The nanobody in this study covered a patch of a bacterial antibiotic biosynthesis monooxygenase where a helix ends and runs out into a loop. The helix offered alanines, arginines and a tryptophan, and the loop presented exposed backbone alongside a valine and a proline. Beside them lay an acidic stretch from near the start of the target chain.

The target sequence was: MSVFMISYQVADEGVAEVVEAIEKAFAAVDAQRPDGIRYAYLRRAGGTEFVALLELADGVENPLPGLAEARRLQATVARWAVGPAPAPQPFDVLGDYRMRG

The starting nanobody was: QVQLQESGGGLVQPGGSLRLSCAASGFTDNVLRMSWVRQAPGEGREWVSSILLPGGKPYYDDSVKGRFTIARDNVKNTLYLLMDSLKSDDTAVYYCTTELVVDDTDIVETVWGQGTQVTVSS

Modelled complex:
């Protein structure tokens, strides 16, 4: 199991567009039902900070670059992030309990 | 081609002030934002502040809010970072960056300067 995280802040003017791109990407993921991944996208309540988490099962290649909506999300984030474009960071899982089932 | 050159770094005592400059050349209408990013020895790079273009709206990391001011001179194409109330934790190499859209694409490119050293020490 490999876990990757991206975190970033979005300019106020771009929040709606980023949220829409996230929603479209998740609609595509829900339709394709890719195996061997867990994927979550979070926004700070009332804020402009975003966190994405992706877990890949061993031997699974990340399927998101193959989805047009995921590529469009990445481009939208690069356009609206307030700093340099964010990059995924690897994380070790120290514990997990029933995070969304 | 956008090129960035930082200057204005140096040695300063705690509580002191410093102004960093970033001269940009090759600037185009496709620039989305300019930023300051810093890196202390043995640490990762840390975003400090950005100014969004064309409107000039500033954003700051919480650790510098109220002490640092980002500003841009549109005529000279120069980005500034005015640093007040400096602390030892501000010691780092400060990099200027620019994010721009590659012509007729959705690709965003980041250009980095070479950095300027800021040292806050008694």
């Amino acid at each position: 199991m490999s876990v990757f995280m991206i975190s970033y802040q979005v300019a106020d003017e771009g929040v709606a567009e980023v949220v829409e791109a996230i929603e479209k990407a998740f609609a595509a993921v829900d339709a394709q039902r890719p195996d061997g991944i867990r994927y979550a996208y979070l926004r700070r309540a009332g804020g402009t900070e975003f966190v994405a988490l992706l877990e890949l099962a061993d031997g699974v290649e990340n399927p998101l670059p193959g989805l047009a909506e995921a590529r469009r999300l990445q481009a939208t984030v690069a356009r609206w992030a307030v700093g340099p474009a964010p990059a995924p960071q690897p994380f070790d899982v120290l514990g997990d309990y029933r995070m969304r089932g | 081609q956008v090129q960035l050159q930082e200057s204005g770094g140096g040695l300063v005592q705690p509580g002191g002030s410093l102004r960093l400059s970033c001269a940009a050349s090759g600037f185009t209408d496709n620039v989305l934002r300019m930023s300051w990013v810093r890196q202390a020895p043995g640490e990762g790079r840390e975003w400090v502040s950005s100014i969004l273009l064309p409107g000039g709206k500033p954003y700051y990391d919480d650790s510098v809010k109220g002490r640092f001011t980002i500003a841009r001179d549109n005529v000279k194409n120069t980005l500034y970072l005015l640093m007040d109330s400096l602390k030892s934790d501000d010691t780092a190499v400060y990099y200027c960056t620019t994010e721009l859209v590659v012509d007729d694409t959705d690709i965003v490119e980041t250009v980095w300067g070479q950095g300027t050293q800021v040292t806050v020490s008694s």

All the structures here were modelled, and the effects on binding were predicted from them rather than measured. Residues are numbered sequentially along each chain, without an antibody numbering scheme. Each mutant was made from, and compared with, the best design up to that point, called the baseline.

The first mutant, R33Q, altered the binder's CDR1, where Arg33 hydrogen-bonded to the backbone of target Ala78, Arg79, Ala81 and Gly83 and rested against Ala81 and Val82. The change was predicted to impair binding severely. The mutant could not be placed reliably on the target, suggesting that in these surroundings the shorter, neutral glutamine could not stand in for arginine.

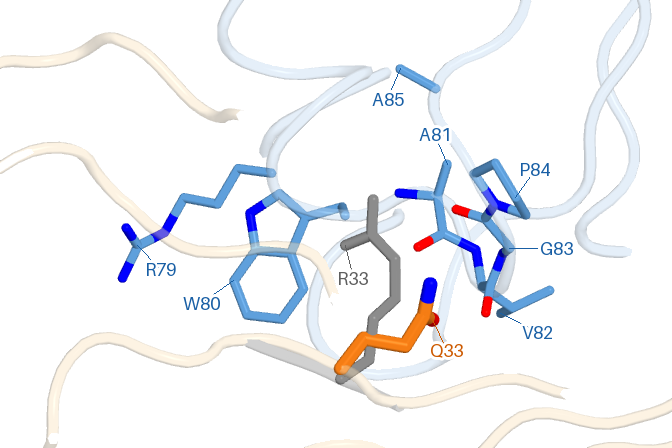
R33Q overlaid on the baseline pose near target Arg79 to Ala85, with the old side chain in gray, the new one in orange and target residues in blue. Each close-up shows one of several predicted models, with close polar atoms joined by dashes; the text counts only contacts that most of the models share.

In CDR2, Y59M replaced a tyrosine that lay against target Ala11 and Val82 and hydrogen-bonded to the backbone of Asp12. The modelled interface deteriorated. Methionine kept only the Val82 contact, and the binder shifted, gaining contacts elsewhere while loosening the hold of its Arg33. The ring and hydroxyl had probably helped it span the two target segments.

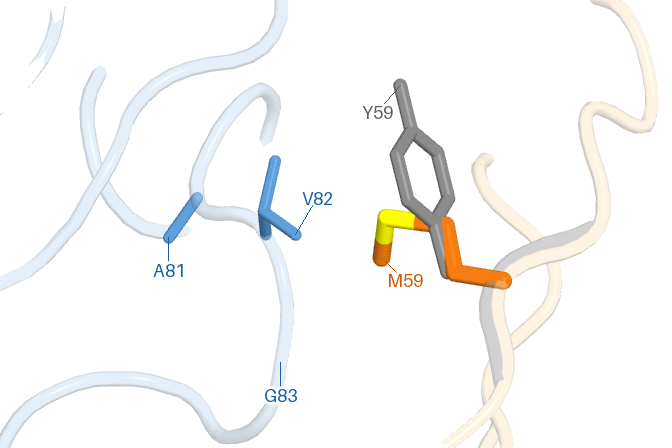
Y59M near target Ala81, Val82 and Gly83, with the earlier binder overlaid on the mutant's pose.

Ser50, also in the binder's CDR2, made a hydrogen bond to the backbone of target Val82. Exchanging it for tryptophan, S50W, was predicted to impair binding. The indole leaned on Val82 without that bond, and the binder moved, again at a cost to Arg33's contacts. The site seemed short of room for a large ring.

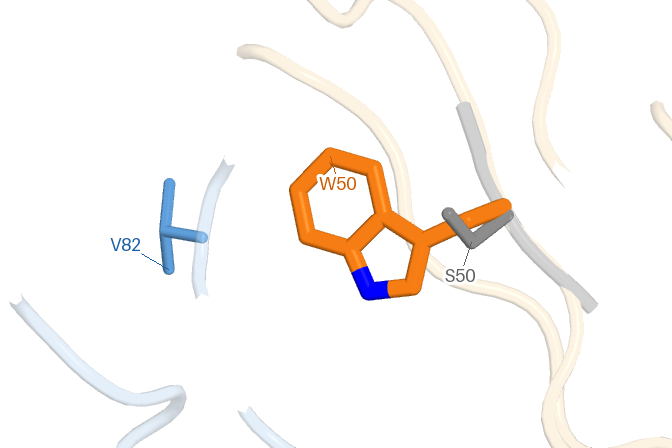
S50W beside target Val82, with the earlier binder overlaid on the mutant's pose.

S50Y put tyrosine in place of the same backbone-bonding serine. Here the modelled interface deteriorated sharply, and no dependable arrangement of the complex emerged. Tyrosine also has a hydroxyl, but carries it much farther from the main chain, so bulk was a plausible problem for both aromatic replacements.

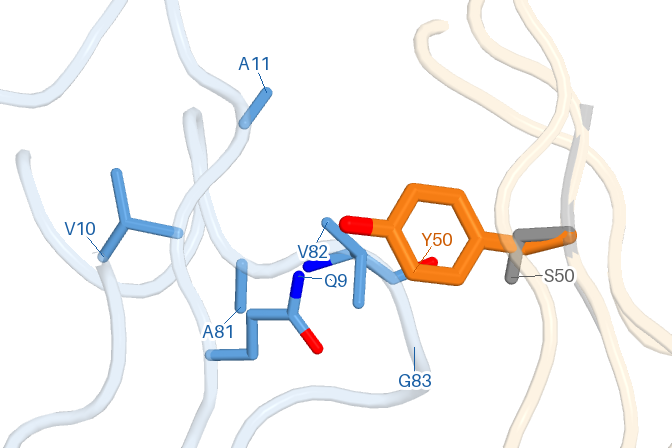
S50Y overlaid on the baseline pose, near target Gln9 to Ala11 and Ala81 to Gly83.

G55N added a side chain at a CDR2 glycine that had no lasting contact with the target. This was predicted to improve binding, and the mutant became the baseline. Asn55 lay against target Glu13 and hydrogen-bonded to it, a natural pairing of amide and carboxylate, while binder Leu52 and Pro54 met target Trp80. These gains apparently outweighed contacts lost by binder Arg33 and Val37.

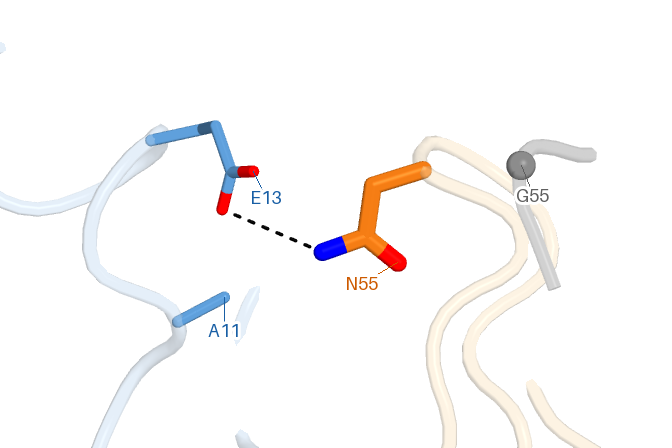
G55N near target Ala11 and Glu13, with the earlier binder overlaid on the mutant's pose.

R33Q was then tried with Asn55 in place, where the arginine bonded to the backbone of target Ala78 and Ala81. The modelled interface deteriorated greatly. With no trustworthy pose to inspect, the inference was simply that the added CDR2 contacts could not make up for losing arginine.

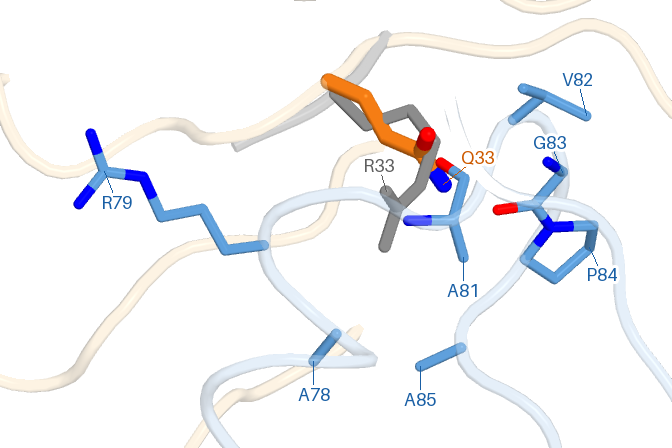
R33Q overlaid on the baseline pose, near target Ala78, Arg79 and Ala81 to Ala85.

R33Y swapped that arginine, with its bonds to target Ala78 and Ala81, for tyrosine. It was predicted to impair binding heavily, and the binder's position became uncertain. A rigid, uncharged ring may have been a poor substitute for a flexible, positive hydrogen-bond donor.

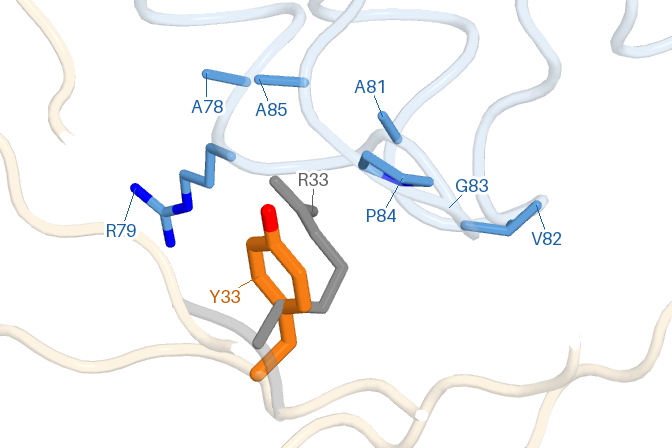
R33Y overlaid on the baseline pose, beside target Ala78, Arg79 and Ala81 to Ala85.

The binder's Lys57, in CDR2, formed a salt bridge with target Glu13. When K57G removed the side chain, the modelled interface deteriorated. Glycine made no consistent contact, binder Asn55 lost its hydrogen bond to Glu13, and Pro54 left target Trp80. The lysine probably steadied this part of the loop as well as supplying a complementary charge.

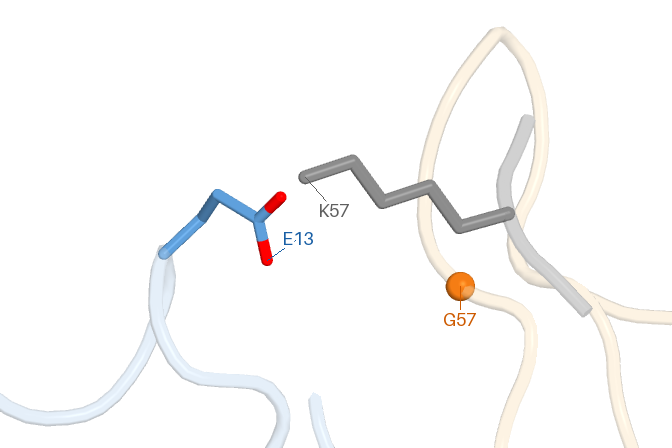
K57G beside target Glu13.

In CDR3, E99I replaced a glutamate that only grazed target Gly83, Pro84 and Ala85. The modelled interface improved, so E99I joined G55N in the baseline. Isoleucine itself merely brushed target Ala78 and Ala85. Elsewhere, binder Asn55 reached target Trp80 and binder Asp106 met target Arg71 and Arg72, although the binder's Trp47 and Tyr59 gave up some packing. Removing a negative charge near the target's backbone carbonyls may have let the binder settle more comfortably.

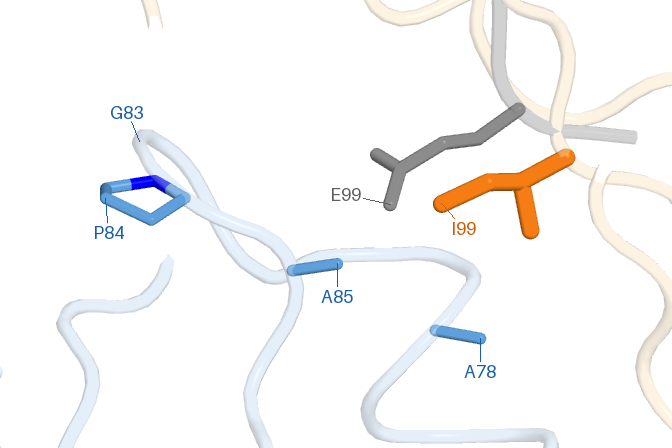
E99I near target Ala78, Gly83, Pro84 and Ala85.

N55R changed the asparagine that hydrogen-bonded to target Glu13 and nestled against both Glu13 and Trp80. The substitution was predicted to impair binding severely. Despite its opposite charge, arginine hardly reached Glu13, and binder Leu32, Pro54 and Asp106 lost contacts along the target helix. A compact fit seemed to matter more here than charge.

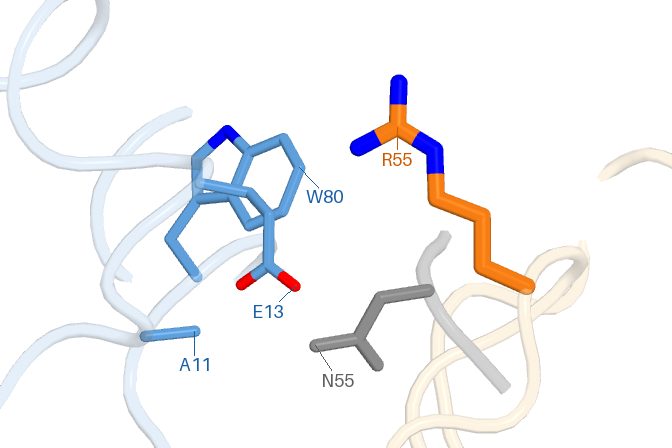
N55R among target Ala11, Glu13 and Trp80.

Next door in the binder, Pro54 sat against target Arg79 and Trp80. P54A was predicted to improve binding and was carried forward. Alanine touched the same residues, while binder Arg33 lost its bond to the backbone of target Ala78, so the contacts did not explain the gain. Release from proline's backbone constraint was one possibility.

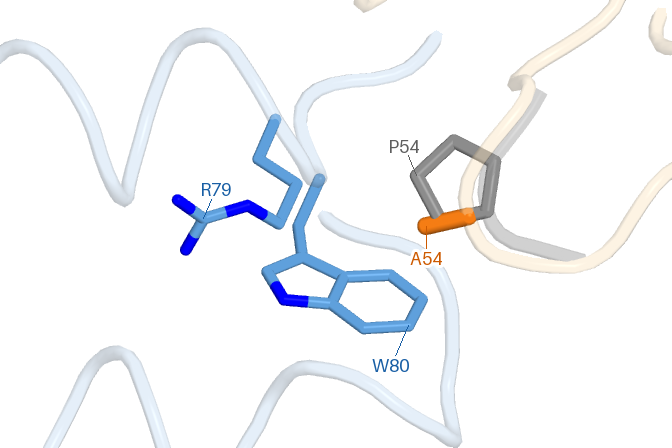
P54A beside target Arg79 and Trp80.

L32E introduced an acid in CDR1, where leucine rested on target Ala78 and Arg79. Predicted binding was essentially unchanged, and the baseline stood. Glu32 kept the contact with Arg79 without forming a salt bridge and lost the one with Ala78, while binder Val101 picked up target Ala75. The loss and gain may have cancelled out.

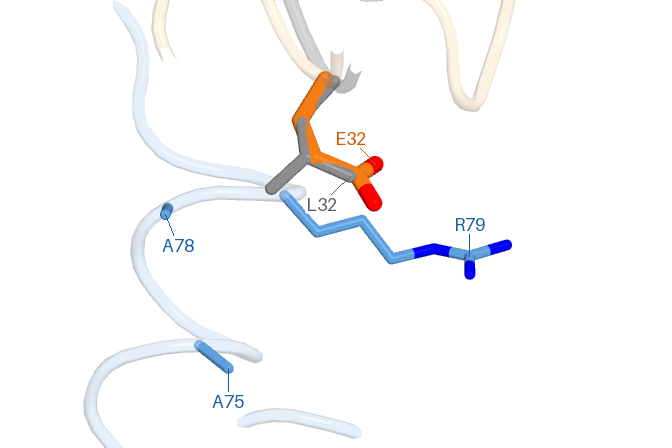
L32E near target Ala75, Ala78 and Arg79.

L32I exchanged the same leucine, lying over target Ala78 and Arg79, for its branched isomer. The modelled interface neither improved nor deteriorated appreciably, so Leu32 stayed. Isoleucine preserved both contacts, and binder Val101 again met target Ala75. This position appeared to tolerate quite different side chains lying along Arg79.

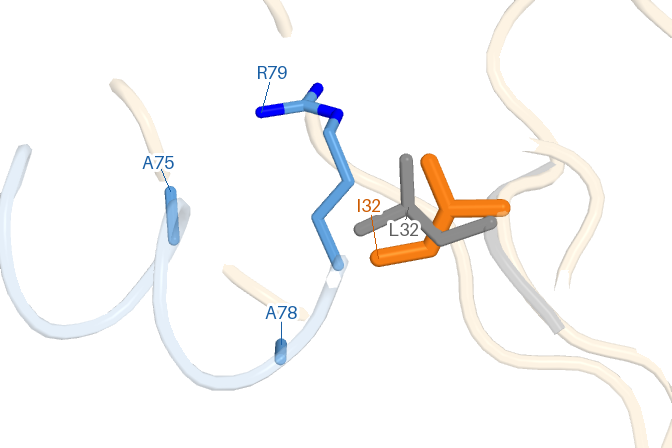
L32I near target Ala75, Ala78 and Arg79.

R33E reversed the charge of binder Arg33, which in this baseline bonded to the backbone of target Ala81 and Gly83. It was predicted to impair binding drastically. No convincing complex formed in the model, plausibly because a carboxylate cannot donate hydrogen bonds to backbone carbonyls and tends to repel them.

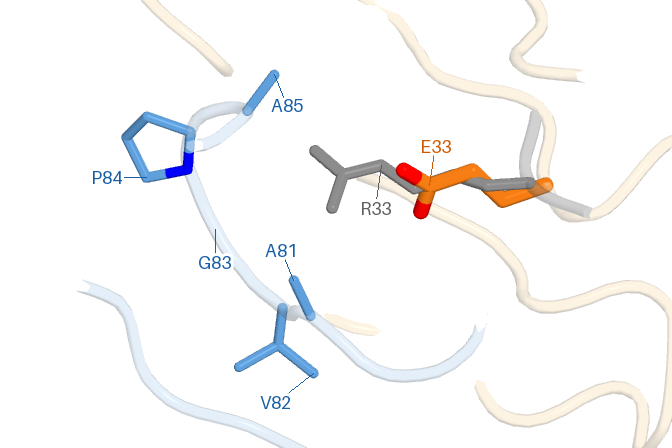
R33E overlaid on the baseline pose, near target Ala81 to Ala85.

The CDR3 change L100R replaced a leucine that had no persistent contact with the target. The modelled interface held about level, and the change was not kept. Arginine found no stable partner either, probably because this position lay too far from the target surface.

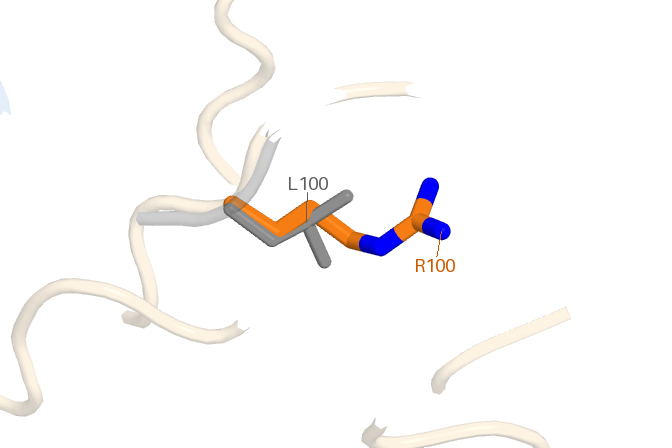
L100R, with no target residue near enough to be drawn.

With R33L, a hydrophobic side chain took over from the arginine bonded to target Ala81 and Gly83. The modelled interface deteriorated. Leucine settled against target Trp80 and Val82, but the backbone bonds disappeared and binder Asp106 lost touch with target Ala75. Nonpolar packing seemed only a partial replacement for hydrogen bonding.

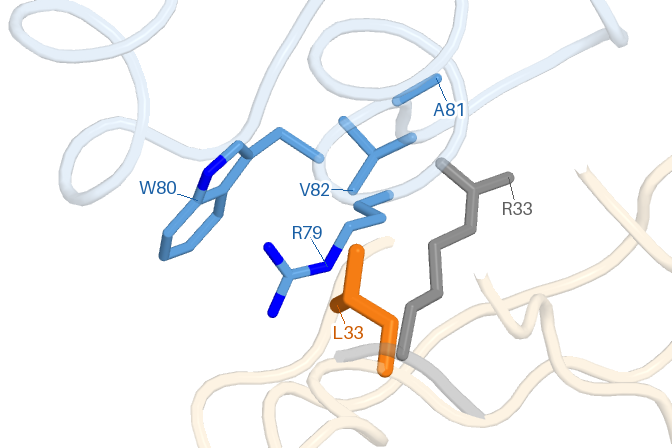
R33L near target Arg79 to Val82, with the earlier binder overlaid on the mutant's pose.

R33Q was also made on the G55N/E99I/P54A baseline, removing the same arginine and its bonds to target Ala81 and Gly83. The change was predicted to improve binding, and it was kept. Gln33 hydrogen-bonded to the backbone of target Ala78 and Ala81, something the leucine and glutamate side chains were not equipped to do. Since glutamine's previous failure, the binder had acquired E99I and P54A. Perhaps arginine had been needed to balance the binder's own Glu99, and a neutral donor sufficed once that acid was gone. No mutant separated the roles of the two intervening changes, however.

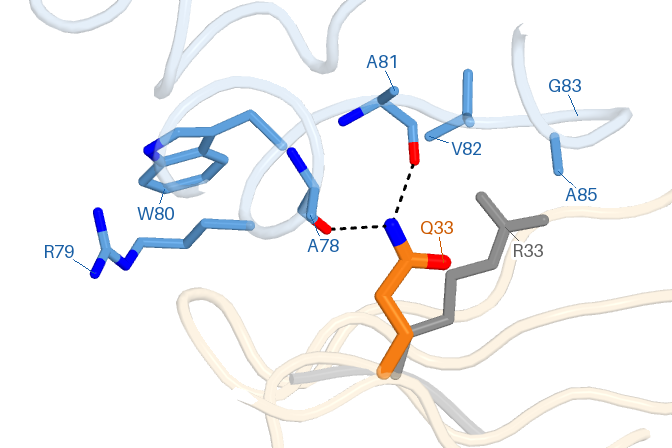
R33Q near target Ala78 to Gly83 and Ala85.

The best design overall was therefore R33Q/P54A/G55N/E99I. Its interface was modelled with confidence, and it was predicted to bind far better than the starting nanobody.

Its sequence was: QVQLQESGGGLVQPGGSLRLSCAASGFTDNVLQMSWVRQAPGEGREWVSSILLANGKPYYDDSVKGRFTIARDNVKNTLYLLMDSLKSDDTAVYYCTTILVVDDTDIVETVWGQGTQVTVSS

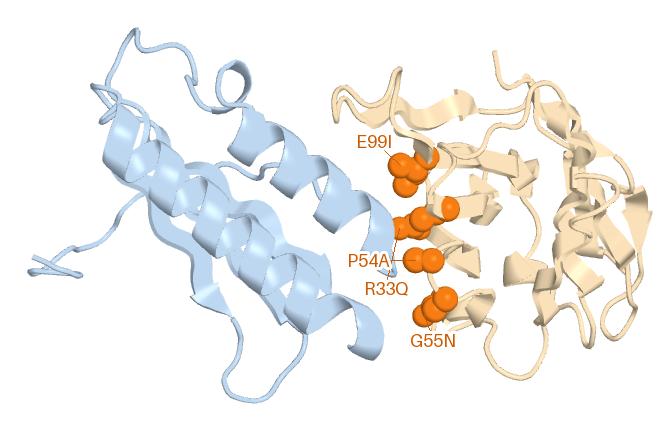
The whole final complex, with the target in pale blue, the binder in pale orange and the side chains that differ from the start as orange spheres.

Against this target, the predictions favored a hydrogen-bond donor at binder position 33, facing the exposed backbone around target Ala78 and Ala81. Arginine served in the earlier designs, and glutamine surpassed it only with Ile99 and Ala54 present. At target Glu13, they favored a compact amide at binder position 55 together with a lysine at 57. Binder Leu52 and Ala54 covered target Trp80, Tyr59 bridged target Ala11 and Val82, and the framework residue Trp47 lay over target Gly83 and Pro84. Along the helix, binder Asp106 paired with target Arg72 and binder Val108 covered Ala75 and Ala78, though positions 47, 52, 106 and 108 were never varied.

The models also preferred isoleucine to glutamate at binder position 99 and alanine to proline at 54, and were indifferent to the changes tried at 32 and 100. They argued against large aromatics in place of the small Ser50, arginine at 55, the loss of Lys57 or Tyr59, and an acidic, aromatic or purely hydrophobic side chain at 33.